Interviewer: What surface of the target does this nanobody cover?

Designer: A largely helical face of a carrier domain-containing protein from Planctomycetota, with hydrophobic side chains in the middle and charged ones around the rim. Every structure and outcome we discuss is a computed prediction, with no laboratory measurement behind it.

Interviewer: The target sequence is: MTPSIADAVTTTIRSVLRDTGRDGREITPASVLAADIGLDSLDLAQTIVLLERSLGIDPFRSAPTTGSRPPLRTVSDLIAIYTSALNDSLDHS

The starting nanobody, numbered sequentially rather than by an antibody scheme, is: QVQLQESGGGLVQAGGSLRLSCAASGSSISDYVMGWYRQAPGKLRELVAAISDTGRTLYADSVKGRFTISRDNAKNTVYLQMNSLKAEDTAVYYCNAMLIDGNGVDSYWGQGTQVTVSS

A model of the two together, with the target as the first chain:
Amino acid sequence: MTPSIADAVTTTIRSVLRDTGRDGREITPASVLAADIGLDSLDLAQTIVLLERSLGIDPFRSAPTTGSRPPLRTVSDLIAIYTSALNDSLDHS
Amino acid sequence: QVQLQESGGGLVQAGGSLRLSCAASGSSISDYVMGWYRQAPGKLRELVAAISDTGRTLYADSVKGRFTISRDNAKNTVYLQMNSLKAEDTAVYYCNAMLIDGNGVDSYWGQGTQVTVSS
């Protein structure tokens, strides 16, 4: 069984929280990263780096030349960003 | 749009010290999480150190106590002071600027600077 992107995201956030004694917080797709979980910008940067290691993809490596950034407020937003990046990687492999 | 240029890399003896600089242009880095990452041949890029817009820092376990990240927003520059260098610190070091908010993520990378630690 291949672990889902949702599982990888949740596990990674729990790891970040555990390293700072904040484990045990509720994490659902609807959870707001800052307000509900309490991840600050440094916590999120760490989460992104750890996901890159675990998933082998970096959806944020290239700066956009035009257009909008994908939203990143909730756990589901983070899952969607990595799911889209993984699908693009598989299509080009 | 942020452009990043690393400097200060080079060859240094084990036990020595080196200071990397990352000069930013195009926009102020005041609201960005700034970070140093490194990549050795055949390995994935790894976090070395990061510093938030409020000054909170994070270090990889392998560098804690030896490396110090700092920022000078007035000079639009981030530094990595590397002391007690070891052969395993040999890598290309990259500066990263990451803006994370409710509207998404912007991430910018420098071109890297080589650090080589000889024994």

How do they meet?

Designer: The binder's V33, L58, M98 and I100 cover the target's helical stretch from S41 to I48. The binder's R56 forms salt bridges with target D40 and D43, while CDR3 reaches target F60, R69 and L72.

Interviewer: The first step is S to H at position 107, in CDR3, where serine rests against target F60. Does that leave predicted affinity intact?

Designer: Predicted affinity actually increases, making this the running best. Histidine keeps the F60 contact and adds a hydrogen bond to target D58. Its polar ring probably suits a spot where an aromatic residue and an acid lie together.

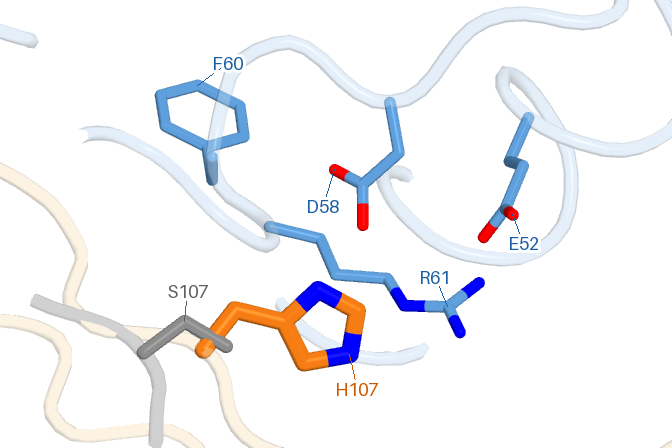
S to H at position 107 near target D58 and F60, with the old side chain gray, the new one orange and target residues blue. Each close-up shows one of several predicted models, with close polar atoms joined by dashes; a bond that most other predictions lack is treated as absent in the text.

Interviewer: Suppose we swap in T to Y at position 57, in CDR2, and M to I at 98, in CDR3. Threonine grazes target L42, and methionine lies against A45 and I48. Is that an upgrade?

Designer: Yes, a predicted upgrade, and both carry forward. Each keeps its partners. Elsewhere, binder Y37 and L47 engage target Q46, and binder D53 hydrogen-bonds to S41, although I100 leaves A45. The stiffer isoleucine may seat the helix better, but the credit can't be divided.

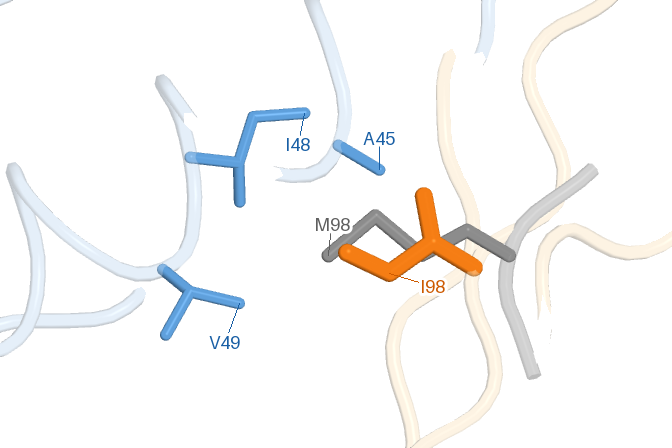
M to I at position 98, with target A45, I48 and V49.

Interviewer: Do A to P at position 50 and Y to Q at 57 compromise recognition? Both old CDR2 residues brush target L42, and alanine also brushes Q46.

Designer: Yes, predicted recognition is compromised, so neither stays. Proline presses more closely on L42 and Q46, and glutamine remains peripheral. Binder S52 and L58 settle against L42, but L58 loses Q46. Proline might strain the strand, though either substitution could be responsible.

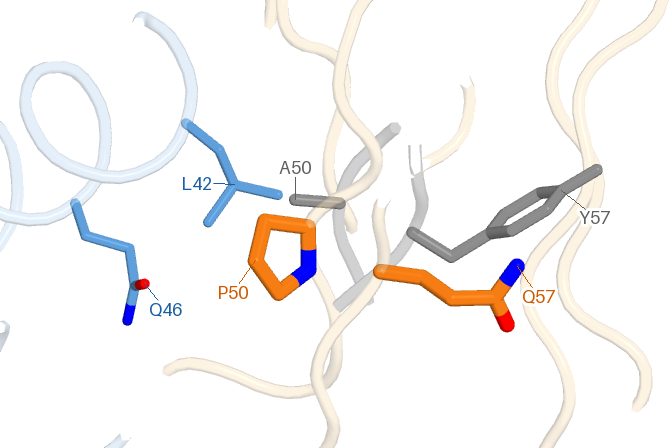
A to P at position 50 and Y to Q at 57, with target L42 and Q46.

Interviewer: How does N to D at position 103 alter recognition? This CDR3 asparagine just reaches target R69.

Designer: Predicted recognition is essentially unchanged, and the running best stands. Aspartate skims R69 and P70 without forming a salt bridge. A nearby opposite charge apparently offers little at this loose edge.

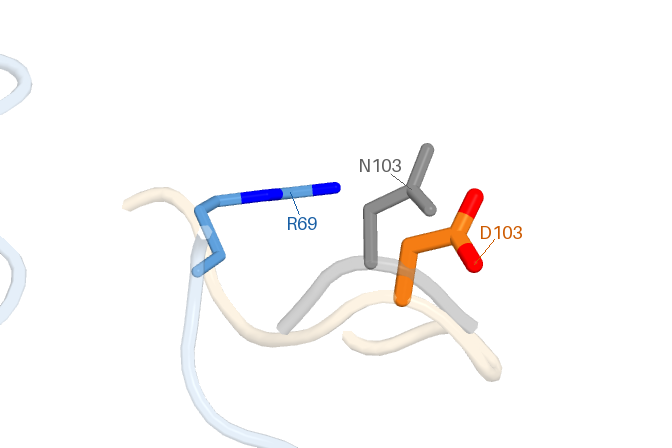
N to D at position 103, with target R69.

Interviewer: Next come V to K at position 33, in CDR1, and I to W at 51, in CDR2. Valine sits against target S41, L42 and A45, while isoleucine has no stable contact. Does affinity hold?

Designer: No, predicted affinity drops sharply, and both are discarded. Lysine keeps valine's neighbours and tryptophan grazes L42, but binder L58 loses Q46, I98 loses I48, and W109 loses its hydrogen bond to target E52. Burying a charge in a mostly nonpolar patch is a plausible cause, as is tryptophan's bulk.

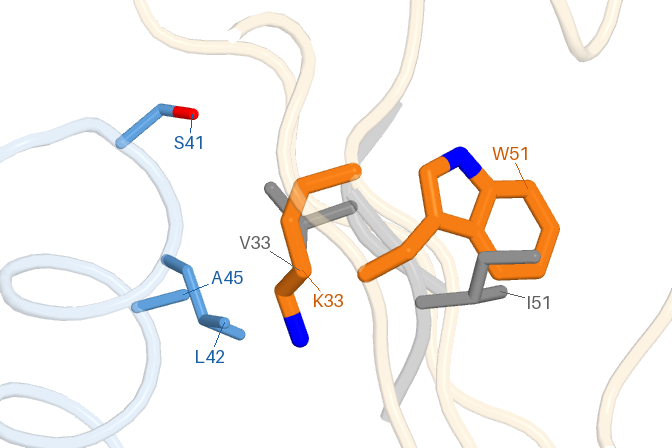
V to K at position 33 and I to W at 51, with target S41, L42 and A45.

Interviewer: Would I to L at position 100 with H to R at 107 be an upgrade? Isoleucine contacts target S41 and L44, and histidine contacts D58 and F60.

Designer: No, a large predicted downgrade. Leucine keeps the same partners, and arginine makes a salt bridge with D58 but gives up F60. The binder's I98 and W109 lose their links to I48 and E52. The salt bridge seems unable to compensate for a poorer fit, whichever substitution causes it.

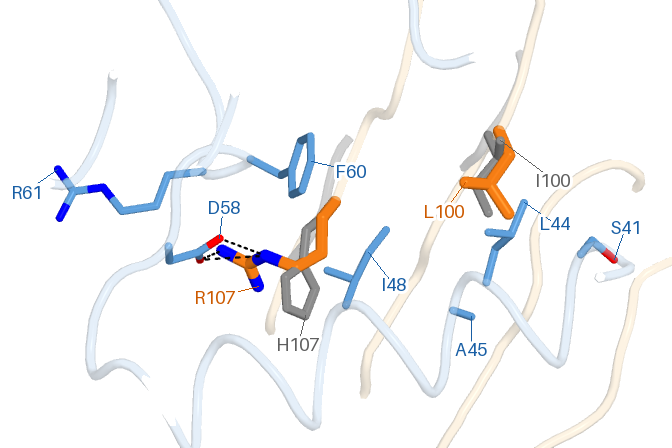
I to L at position 100 and H to R at 107, with target S41, L44, D58 and F60.

Interviewer: Does I to M at position 100 alone, at that same spot beside target S41 and L44, compromise recognition?

Designer: Yes, severely in the prediction, so isoleucine stays. Methionine touches the same residues, yet binder Y37, L47 and L58 all lose target Q46. I infer that being hydrophobic is insufficient here, and that isoleucine's compact, branched shape helps position the wider interface.

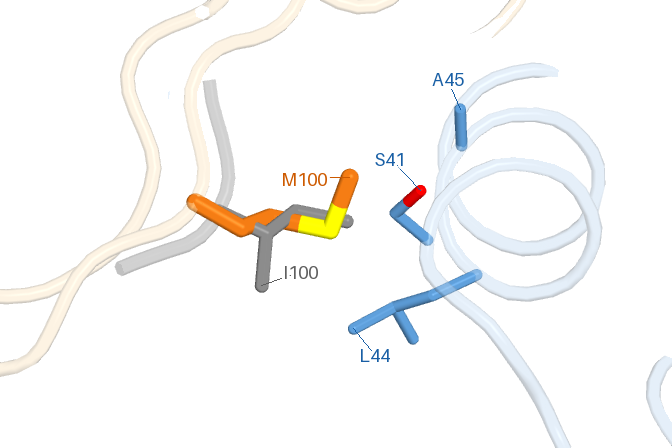
I to M at position 100, with target S41, L44 and A45.

Interviewer: What does L to S at position 58 do to recognition? This CDR2 leucine leans on target Q46.

Designer: Predicted recognition is about the same, and we keep leucine. Serine only skims L42 and Q46, and binder L47 also slips off Q46. Those particular contacts seem to contribute little.

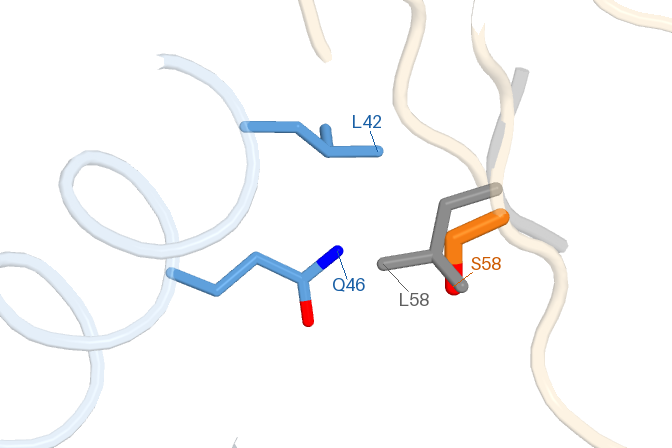
L to S at position 58, with target L42 and Q46.

Interviewer: Does H to S at position 107, restoring the original residue where histidine meets target D58 and F60, leave affinity intact?

Designer: No, predicted affinity drops, and histidine stays. Serine touches F60 and makes a backbone hydrogen bond with it, but D58 is lost, as are the I98 contact with I48 and the W109 bond to E52. Histidine may steady its neighbours too.

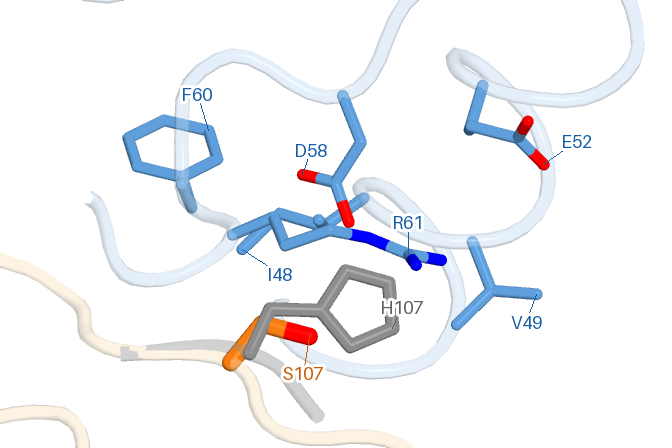
H to S at position 107, with target E52, D58 and F60.

Interviewer: Suppose we take D to N at position 31, in CDR1, and Y to L at 57. Aspartate has no lasting target contact, and tyrosine grazes L42. Would that be an upgrade?

Designer: Yes, a predicted upgrade, and the pair enters the running best. Asparagine still makes no steady contact and leucine remains marginal, while binder R56 now nestles against target D40. Removing a negative charge or adjusting CDR2 might help, but the contacts don't settle it.

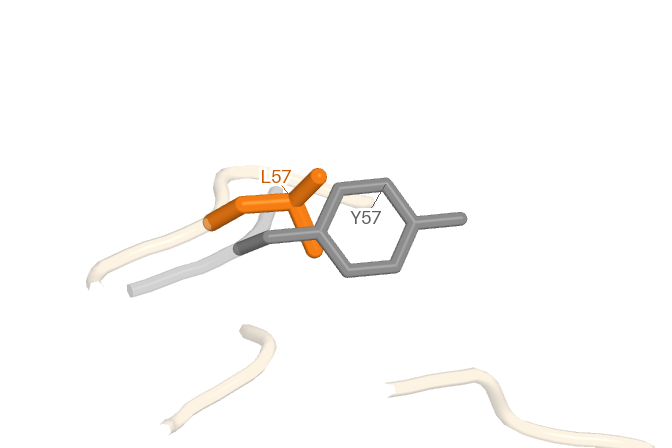
Y to L at position 57, with no target residue near enough to draw.

Interviewer: Do I to G at position 98 and I to K at 100 compromise recognition? The first isoleucine covers target A45 and I48, the second S41 and L44.

Designer: Yes, predicted recognition is badly compromised, and both are rejected. The binder has no reliable placement, so I can't describe new contacts. Removing one hydrophobic side chain and replacing the other with a charged one probably dismantles the centre of the interface.

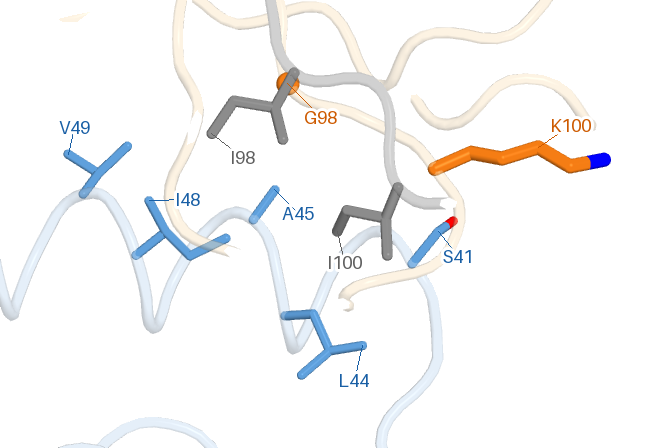
I to G at position 98 and I to K at 100, overlaid on the earlier pose with target S41, L44, A45 and I48.

Interviewer: How is recognition altered by N to D at position 103, lightly touching target R69, together with H to R at 107, beside D58 and F60?

Designer: Predicted recognition worsens, so the running best stands. Aspartate gains a backbone hydrogen bond to R69, and arginine pairs with D58 while retaining F60. However, binder I98 loses I48, I100 shifts from S41 toward I48, and W109 leaves R61. Since the aspartate alone was neutral earlier, arginine is the likelier culprit.

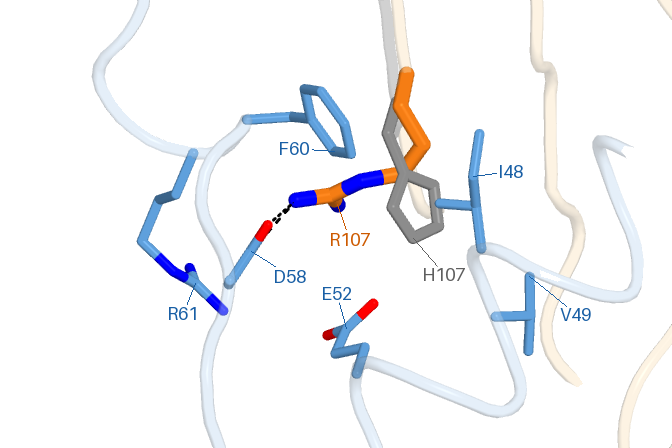
H to R at position 107, with target D58, F60 and R61.

Interviewer: Does affinity survive H to V at position 107, replacing the ring that meets target D58 and F60?

Designer: Predicted affinity drops, and valine is set aside. It touches F60 but cannot hydrogen-bond to D58 with its side chain. Binder D101 gains a salt bridge with R69, while I98 and W109 again lose I48 and E52. A hydrophobic contact alone appears insufficient here.

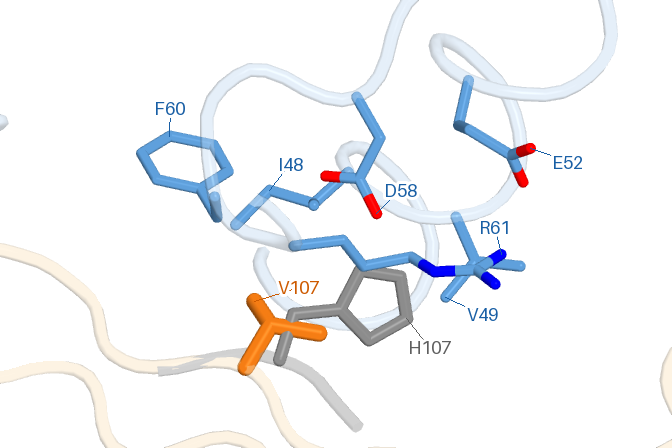
H to V at position 107, with target E52, D58 and F60.

Interviewer: Would S to G at position 52 be an upgrade? That CDR2 serine lightly touches target S41 and L42.

Designer: No, more of a wash in the prediction, so serine remains. Glycine still skims L42, and binder R56 loses its close fit against D40. The serine side chain probably carries little of the interface.

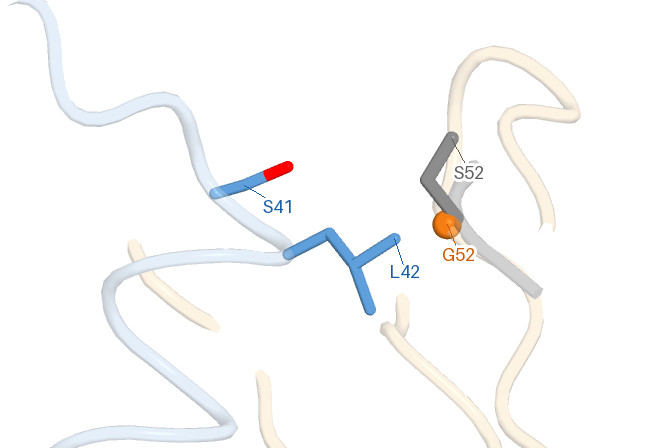
S to G at position 52, with target S41 and L42.

Interviewer: Do I to D at position 100 and V to Y at 105 compromise recognition? Isoleucine lies against target S41 and L44, and the CDR3 valine against I48 and F60.

Designer: Yes, the predicted loss is large, and neither is kept. Aspartate makes no stable contact. Tyrosine reaches L44, F60 and L72, with a backbone hydrogen bond to R69, but the binder shifts, loosening contacts with target D40, R53 and D58. The acid may be avoiding a nonpolar patch, or the ring may crowd it.

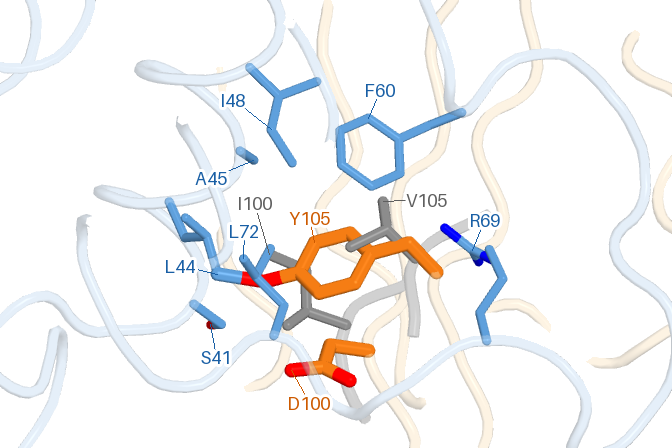
I to D at position 100 and V to Y at 105, with target L44, I48, F60 and L72.

Interviewer: How do A to H at position 50 and H to Y at 107 affect recognition? Alanine brushes target L42 and Q46, and histidine engages D58 and F60.

Designer: Predicted recognition worsens greatly, so both go. The new histidine presses against L42 and A45, while tyrosine keeps F60 without D58. The binder moves, with V105 reaching L72 and its framework losing links to target Q46 and R53. Extra bulk at either position could be displacing it.

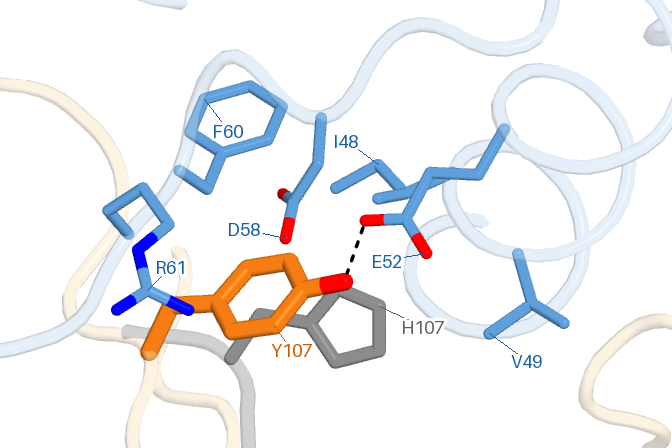
H to Y at position 107, with target E52, D58 and F60.

Interviewer: Does L to I at position 57, where leucine grazes target L42, leave affinity intact?

Designer: Yes, predicted affinity is intact, and leucine stays. Isoleucine is just as peripheral, and binder W109 loses its contact with target R61 at no evident cost. This position seems indifferent between the two shapes.

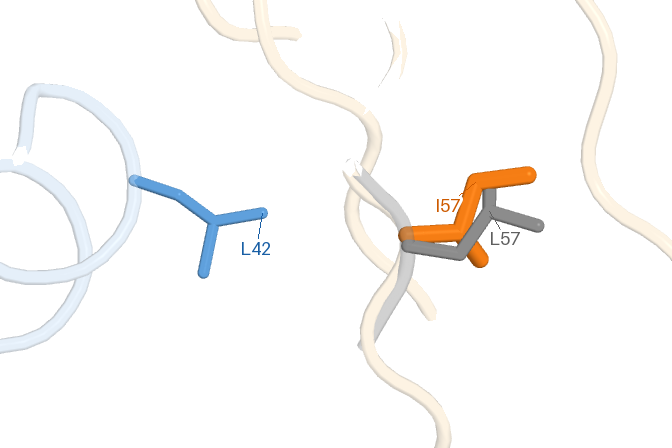
L to I at position 57, with target L42.

Interviewer: Suppose we swap in G to R at position 102, a CDR3 residue with no steady target contact. Is that an upgrade?

Designer: No, the prediction is a wash, and glycine remains. Arginine finds no lasting partner either, presumably because it faces solvent.

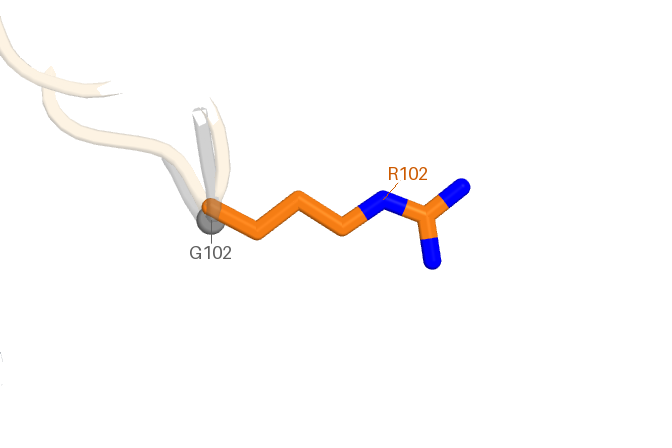
G to R at position 102, with no target residue within drawing range.

Interviewer: Which design comes out best overall?

Designer: The one with D to N at position 31, T to L at 57, M to I at 98 and S to H at 107. Its predicted binding is far better than the start's, though the modelled interface is only moderately confident.

Its sequence is: QVQLQESGGGLVQAGGSLRLSCAASGSSISNYVMGWYRQAPGKLRELVAAISDTGRLLYADSVKGRFTISRDNAKNTVYLQMNSLKAEDTAVYYCNAILIDGNGVDHYWGQGTQVTVSS

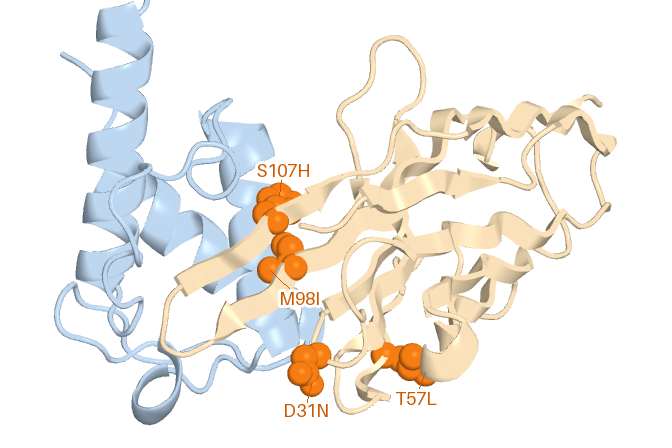
The final complex, with the target pale blue, the binder pale orange and side chains that differ from the start as orange spheres.

Interviewer: So what does this target want from a binder?

Designer: The predictions favor compact hydrophobic side chains over its central helix and neighbouring F60: binder V33, I98, I100 and V105. The clearest evidence is for isoleucine at 100, where even methionine fails to substitute, and histidine at 107, which serves both target D58 and F60. Around them, the best model has binder R56 pairing with D40 and D43, D53 bonding to S41, Y37 to Q46, and R45 and W109 to E52, though none of those was varied.

Binder positions 52, 58, 102 and 103 tolerate the single changes tried. The predictions argue against charges at 33 or 100, glycine at 98, and larger residues at 50, 51 or 105, with the caution that these all came in pairs. Above all, they disfavor gaining a contact at the rim at the expense of the central fit.